# Substitutions in a nanobody modelled against adenylate cyclase

The target is adenylate cyclase from Pseudomonadaceae.

Target sequence: MQNAVEIQLQLPKPVAEALLTSLREELRQGLQLHWYDDRYRTVPAGLRSGRILTDYPALAGHKRTIGALQAALTAAQ

Starting nanobody, numbered sequentially along the chain: QVQLVESGGGMVQPGGSLRLSCAASGFTDTLDPMSWVRRAPGKGPEWVSTIMDGVDLFYYADSVKGRFTISRDNAKNTLYLQMNSLKPEDTALYYCARITFDDDSLTQEVHWGQGTQVTVSS

In silico complex, binder last:
């Protein structure tokens, strides 16, 4: 990955937990918003989320950041 | 090296119930969709249900809505399909599928199990 941006942050644990909750809800809403759009109705339902994430890279960013926050919170004391 | 192993299939009478399991090994991100897909004799694949429990989303094909329930036990890395009120039309080989999304390339990949047979017959 040669065009990546690397970000390092330290967040208080309650702030990281609140952010994680917010990002999950935004990803959920973003996926639901597009699920039945004409563009996606003919896509097999198991593959729709990937197609939506492809068309809306900010949602893909939500997914990546949720994963990173979850891993960091699991590792934290 | 993701591996998916289905179990719980068998023969039941119409109106009966079965619970299918899909044991996943390797990476098991709850944001990746997991799905059940079935293939009836002489037919192509038919999507049954999808769960994205990391975002609390659950979807069902119209033909199974109200009768089937998808769920996931994250501690056991196991996907379930509870099938109630089974009909002869539900007879099929049931596959577990996991869809991974690569946000670097914006592409997705499907990982399949071997399938478990469900036969609904009097």
């Amino acid at each position: 990955m040669q065009n990546a941006v690397e970000i390092q942050l330290q967040l208080p644990k309650p702030v990281a937990e609140a952010l994680l909750t917010s990002l999950r809800e935004e990803l959920r809403q973003g996926l639901q918003l597009h699920w039945y759009d004409d563009r996606y109705r003919t896509v097999p339902a198991g593959l729709r989320s990937g197609r939506i994430l492809t068309d809306y890279p900010a949602l893909a960013g939500h997914k990546r950041t949720i994963g990173a926050l979850q891993a960091a919170l699991t590792a934290a004391q | 090296q993701v591996q998916l192993v289905e179990s719980g299939g068998g023969m039941v009478q119409p109106g009966g119930s079965l619970r299918l399991s899909c044991a996943a090994s390797g990476f098991t991100d709850t944001l990746d969709p997991m799905s059940w897909v079935r293939r009836a004799p002489g037919k192509g694949p038919e999507w049954v249900s999808t769960i994205m429990d990391g975002v609390d989303l659950f979807y069902y094909a119209d033909s199974v809505k109200g009768r089937f329930t998808i769920s996931r036990d994250n501690a056991k890395n196991t996907l379930y399909l509870q099938m109630n009120s089974l009909k002869p039309e539900d007879t099929a080989l049931y596959y577990c599928a996991r869809i991974t999304f690569d946000d670097d390339s914006l592409t997705q990949e499907v990982h399949w199990g071997q399938g478990t047979q469900v036969t609904v017959s009097s």

All structures and outcomes described here come from computation, and none from experiment.

(1) The first candidate carries Leu31→Phe and Phe101→Leu. In the starting nanobody, the initial working design, Leu31 lies against target Lys63 and Ile66, and Phe101 against target Gly50, Leu53 and Ala60. In short, much worse binding is predicted. No reliable pose emerges, so crowding at 31 and loss of the ring at 101 both remain possible causes.

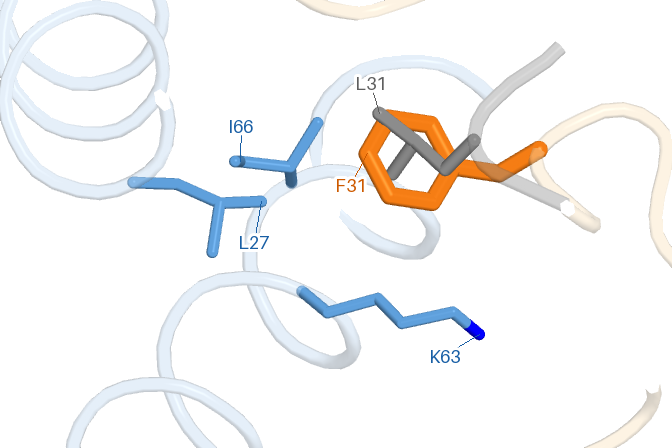
Leu31→Phe beside target Leu27, Lys63 and Ile66, with the old side chain gray, the new orange and the target residues blue. Each close-up shows one of several predicted models, with close polar atoms joined by dashes; a bond that most other predictions lack is treated as absent in the text.

(2) Met52→Leu, Gly54→Arg and Leu106→Tyr come together. Binder Met52 contacts target Leu31 and Ser49, Gly54 grazes target Arg24, and Leu106 rests on target Thr54 with a backbone hydrogen bond. Against the target, this form is predicted to perform far worse than the working design. Its placement is uncertain, although an arginine near target Arg24 might be repelled.

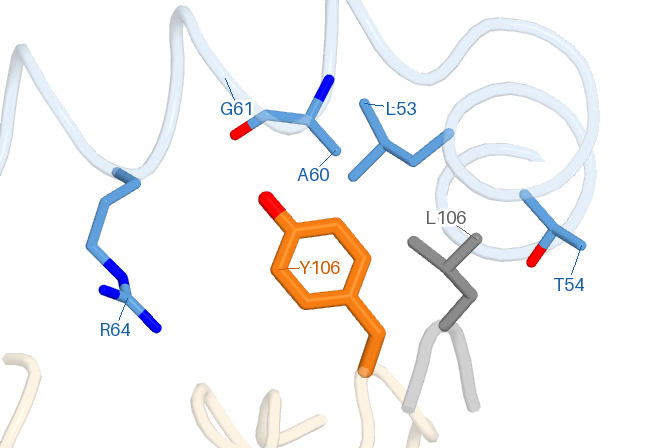
Leu106→Tyr, laid onto the earlier pose, near target Leu53, Thr54 and Arg64.

(3) Asp104→Phe replaces the salt-bridge partner of target Arg64, and Leu106→His alters the contact with target Thr54. Predicted affinity declines steeply from the working design. No dependable pose is found; the lost charge or the added rings could be responsible.

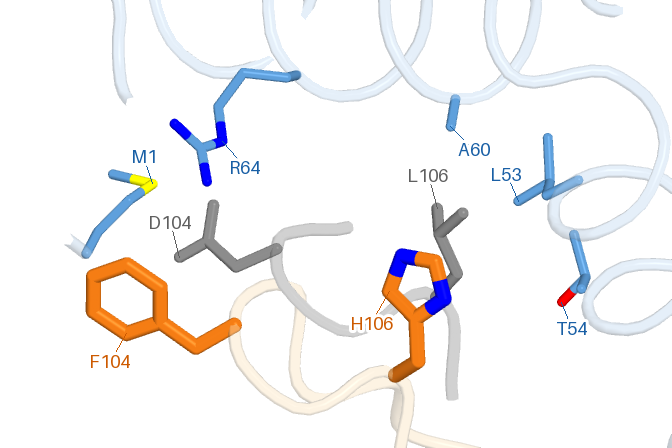
Leu106→His and Asp104→Phe, laid onto the earlier pose, near target Thr54 and Arg64.

(4) Val55→Ile enlarges a residue touching target Leu27 and Arg28, while Ile99→Val shortens one touching target Gly46. In brief, better binding is expected, and this becomes the working design. Ile55 also reaches target Arg24, and Val99 shifts to target Leu47. The extra carbon at 55 may improve packing along the arginines' nonpolar stems, though neither substitution is tested alone.

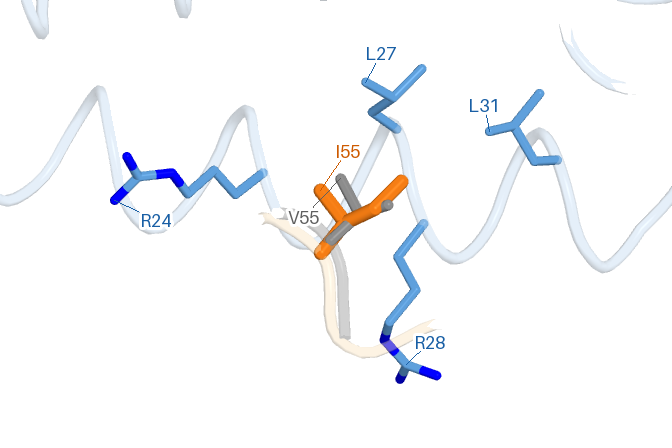
Val55→Ile among target Arg24, Leu27, Arg28 and Leu31.

(5) This candidate combines Ser35→Met, Leu57→Lys and Tyr59→Phe. Binder Ser35 skims target Gly46, Leu57 meets target Arg28, Leu31 and Gln32, and Tyr59 leans on target Trp35. The modelled form performs far worse than the working design. It has no trustworthy pose, but lysine plausibly suits a partly nonpolar site beside an arginine poorly.

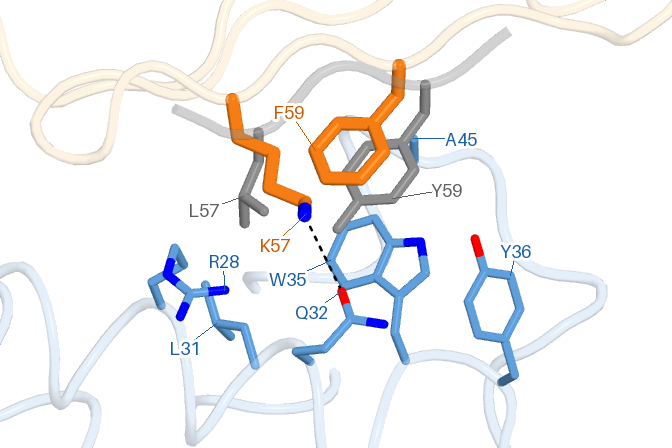
Leu57→Lys and Tyr59→Phe near target Arg28, Gln32 and Trp35.

(6) Asp29→Ser replaces an acid paired with target Lys63, and Pro33→Phe enlarges a residue scarcely reaching target Gly46 and Ser49. Computed affinity falls below that of the working design. Phe33 gains contact with target Leu31 and Ser49, but binder positions 29 and 32 both lose their salt bridges to target Lys63, which may outweigh the added packing.

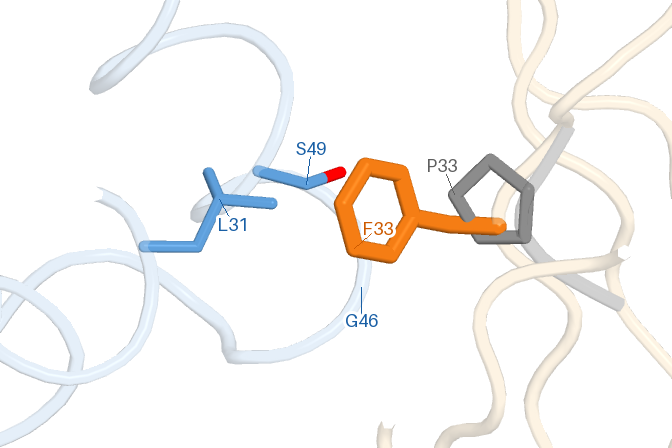
Pro33→Phe beside target Leu31, Gly46 and Ser49.

(7) Met52→Ser shortens a side chain lying against target Ser49, while Leu106→Tyr changes the neighbour of target Thr54. The prediction, in short, is much worse binding. No pose is reliable. All three candidates with a ring at 106 share this result, suggesting a poor fit there, although each carries other substitutions.

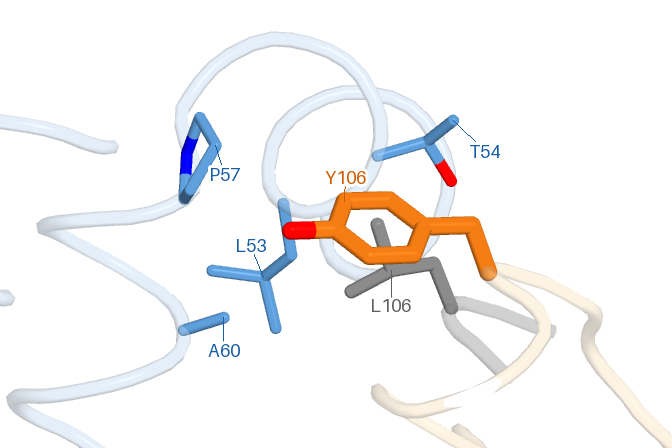
Leu106→Tyr near target Leu53, Thr54, Pro57 and Ala60.

(8) Gly54→Phe adds a ring where glycine only brushes target Arg24, and Asp103→Gln neutralizes a residue salt-bridged to target Arg64. This form is predicted to outperform the working design, and replaces it. Phe54 lies against target Leu27, Lys63 and Ile66, with a backbone hydrogen bond to Arg24. Gln103 touches target Ala60 and Arg64. Binder positions 32, 103 and 104 lose salt bridges, so burial of the ring is the likelier, though unisolated, source of the gain.

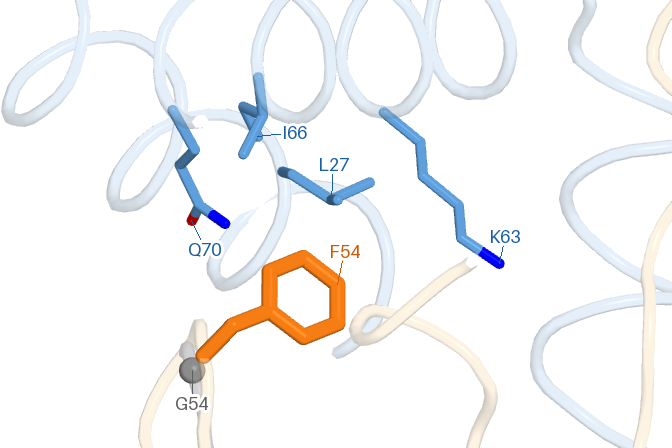
Gly54→Phe among target Leu27, Lys63, Ile66 and Gln70.

(9) The substitutions are Met52→Ile, Phe58→Thr and Gln103→Asp. Binder Met52 now touches target Trp35 and Ser49, Phe58 has no steady partner, and Gln103 meets target Ala60 and Arg64. Predicted affinity declines from the working design. Asp103 regains its salt bridge, but Ile52 makes little contact and binder Leu57 leaves target Leu31 and Gln32. A disturbed CDR2 loop may explain this.

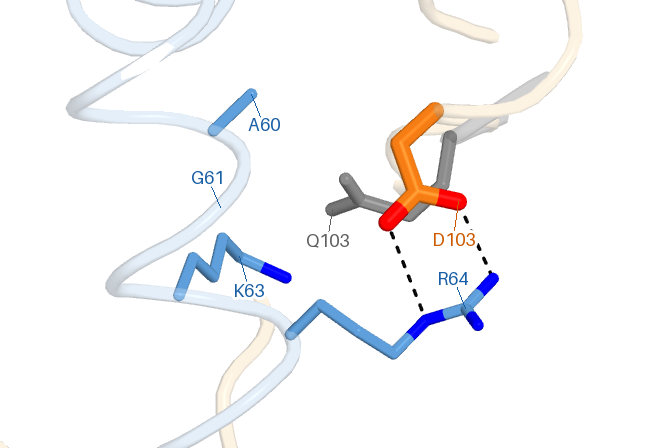
Gln103→Asp near target Ala60, Lys63 and Arg64.

(10) Ile55→Val trims a residue spanning target Arg24, Leu27 and Arg28. Tyr59→Asn removes a ring that covers target Trp35 and Ala45 and hydrogen-bonds to Gln32. Put briefly, far weaker binding is expected. Val55 no longer reaches target Arg24, and Asn59 hardly meets Trp35 or Ala45 of the target. Both probably bury less nonpolar surface.

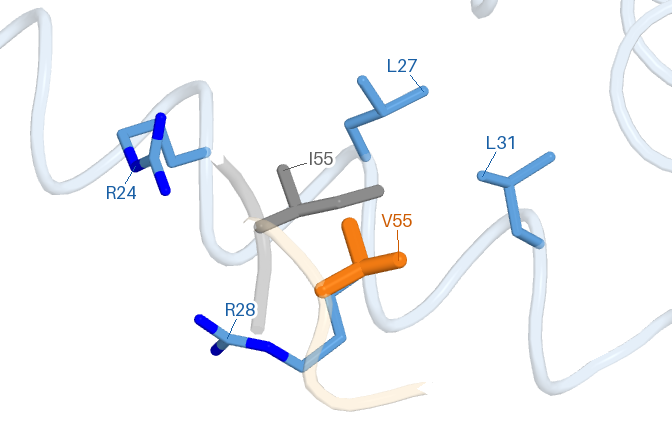
Ile55→Val among target Arg24, Leu27 and Arg28.

(11) Met52→Leu, Phe101→Tyr and Gln103→Val alter residues that respectively contact target Trp35 and Ser49; Gly50, Leu53 and Ala60; and Ala60 and Arg64. Against the target, the modelled form performs worse than the working design. Tyr101 adds hydrogen bonds to target Thr54 and Val103 keeps both partners, but Leu52 loses target Ser49. Binder Phe54 also loses target Ile66 and its hydrogen bond to Arg24, perhaps costing more than the new bonds supply.

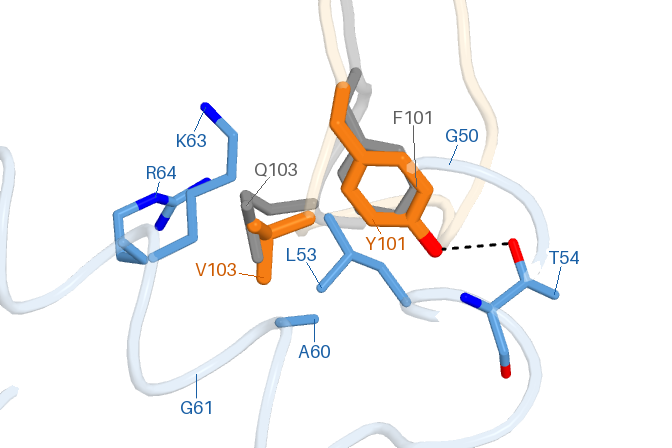
Phe101→Tyr and Gln103→Val near target Leu53, Thr54, Ala60 and Arg64.

(12) Thr30→Asp, at the fringe of target Gln70, accompanies Met52→Ile, beside target Trp35 and Ser49, and Gln103→Asp, beside target Ala60 and Arg64. Predicted affinity improves over the working design, and all three are carried forward. Asp30 hydrogen-bonds to target Gln70 and Asp103 pairs with target Arg64, while Ile52 makes only glancing contact. Candidate 9 shares the last two substitutions, so the difference points to gaining Asp30, keeping Phe58, or both.

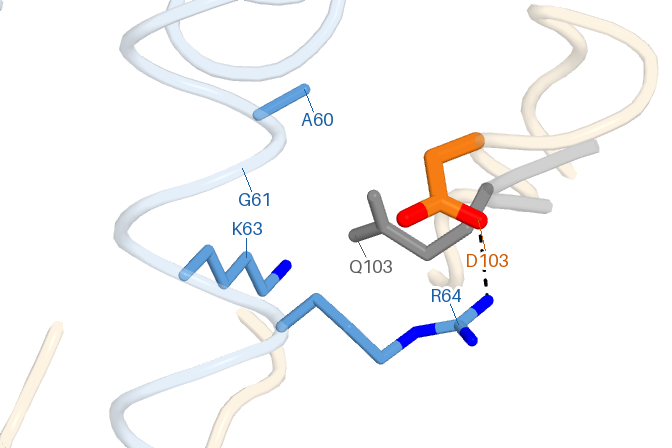
Gln103→Asp beside target Ala60, Gly61, Lys63 and Arg64.

(13) Thr50→Met replaces a residue that touches target Ala45 and hydrogen-bonds to the backbone of target Gly46. Ile55→Asp puts a charge against target Arg24, Leu27 and Arg28. In short, much worse binding is predicted. Met50 reaches target Trp35 but loses the hydrogen bond. Asp55 forms a salt bridge with target Arg28 but leaves Arg24 and Leu27, suggesting that charge pairing cannot replace nonpolar packing here.

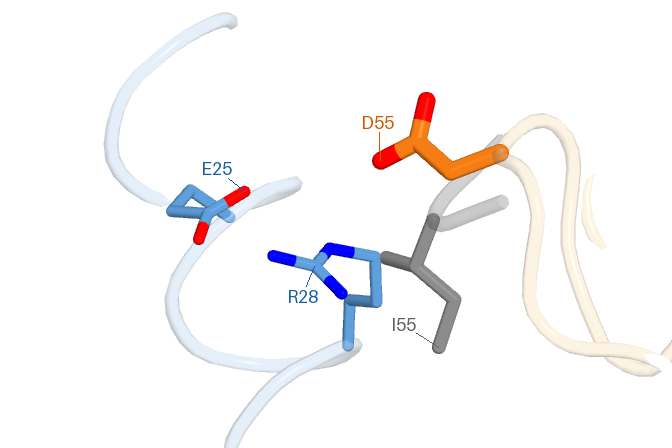
Ile55→Asp near target Glu25 and Arg28, with the old binder laid onto the new pose.

(14) Leu31→Met changes a residue held to target Lys63 by packing and a backbone hydrogen bond, and Leu106→Asn one resting on target Thr54. This form is predicted to perform about on a par with the working design, which is retained. Met31 loses that bond but spreads across target Lys63, Ile66 and Gly67, and Asn106 keeps its contact. Both positions appear to tolerate side chains of similar size.

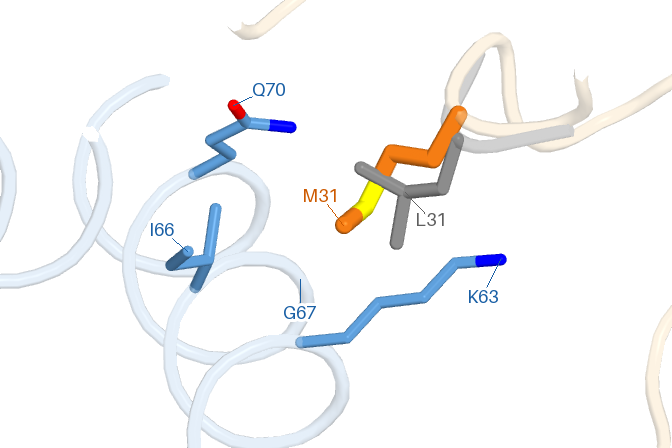
Leu31→Met beside target Lys63, Ile66 and Gly67.

(15) Asp30→Asn neutralizes the hydrogen-bond partner of target Gln70, and Leu31→Ser shrinks the residue lying on target Lys63. Computed affinity drops sharply from the working design. Ser31 hydrogen-bonds to that lysine, but Asn30 has no lasting contact. Binder Phe54 and Ile55 also lose packing, so these CDR1 residues may help seat the neighbouring loop.

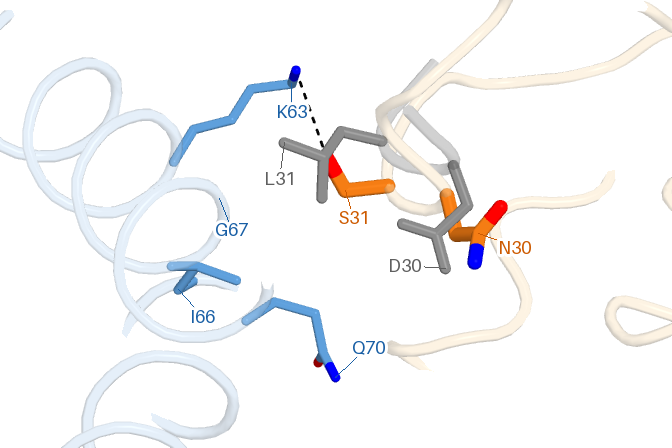
Leu31→Ser and Asp30→Asn near target Lys63, Ile66 and Gln70.

(16) Asp30→Thr and Thr50→Leu replace the hydrogen-bond partners of target Gln70 and Gly46, while Asp104→Ile changes a residue now without steady contact. In brief, weaker binding is expected. Leu50 meets target Trp35 and Gly46, whereas Thr30 and Ile104 only graze the target. Both hydrogen bonds disappear, a plausible cause of the decline.

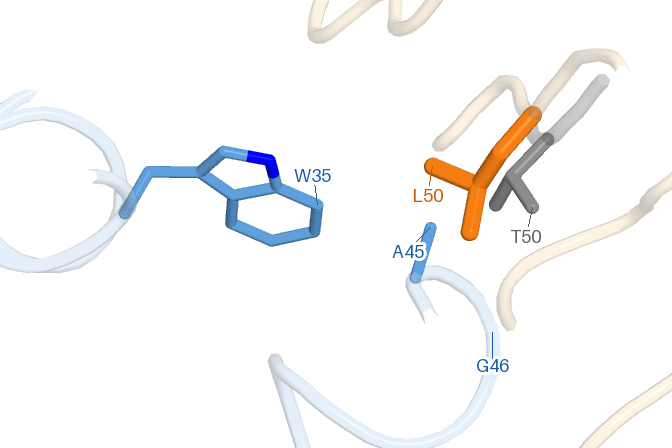
Thr50→Leu beside target Trp35, Ala45 and Gly46.

(17) Val99→Pro and Val110→Tyr alter two neighbours of target Leu47, the first in firm contact and the second marginal. The modelled form performs worse than the working design. Tyr110 settles against that leucine, but Pro99 only skims target Gly46, and binder Trp47 slips from target Pro44 and Gly46 to Ala45. Proline may distort the base of CDR3.

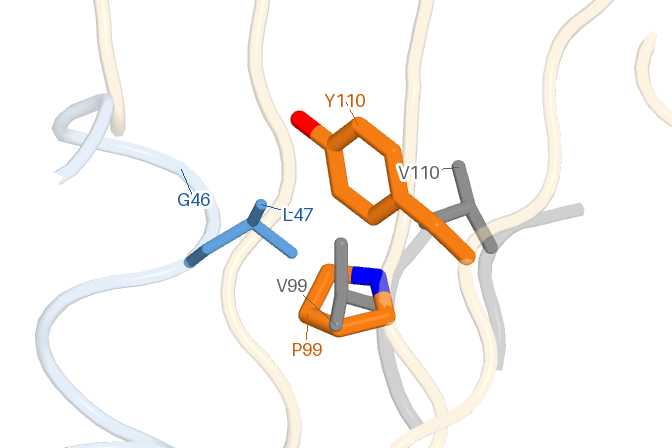
Val99→Pro and Val110→Tyr near target Gly46 and Leu47.

The best design overall is candidate 12, which is predicted to bind far better than the start. It carries Thr30→Asp, Met52→Ile, Gly54→Phe, Val55→Ile and Ile99→Val, with position 103 returned to aspartate.

Final sequence: QVQLVESGGGMVQPGGSLRLSCAASGFTDDLDPMSWVRRAPGKGPEWVSTIIDFIDLFYYADSVKGRFTISRDNAKNTLYLQMNSLKPEDTALYYCARVTFDDDSLTQEVHWGQGTQVTVSS

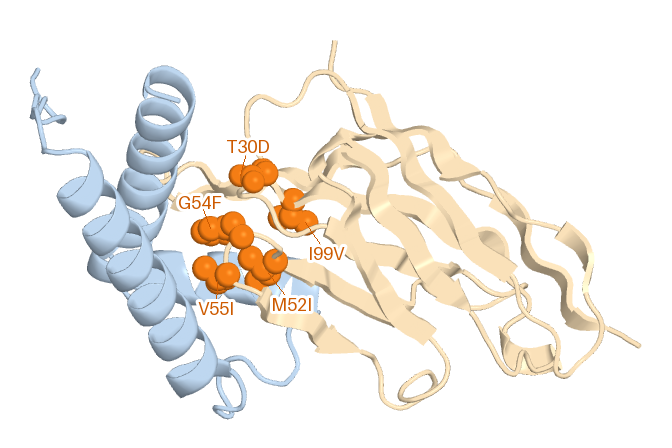
The final complex, with the target pale blue, the binder pale orange and side chains differing from the start as orange spheres.

The predictions favor large nonpolar or aromatic side chains in CDR2: Phe54 against target Leu27 and Ile66, Ile55 across target Arg24, Leu27 and Arg28, Leu57 at target Leu31, and Tyr59 on target Trp35. Binder Trp47, Val99 and Gln108 surround target Leu47, while Phe101 covers target Gly50 and Leu53. Medium-sized side chains suit binder positions 31 and 106. The favored polar contacts join binder Asp30 to target Gln70, Thr50 to the backbone of target Gly46, and Asp103 to target Arg64.

The predictions disfavor candidates with rings at binder position 106, charge at 55 or 57, small polar residues at 31 or 59, larger nonpolar residues at 50, proline at 99, or a replacement for Phe101. Each is an inference from combined substitutions. More generally, a new salt bridge or hydrogen bond brings no assured gain in predicted binding when existing packing is lost with it.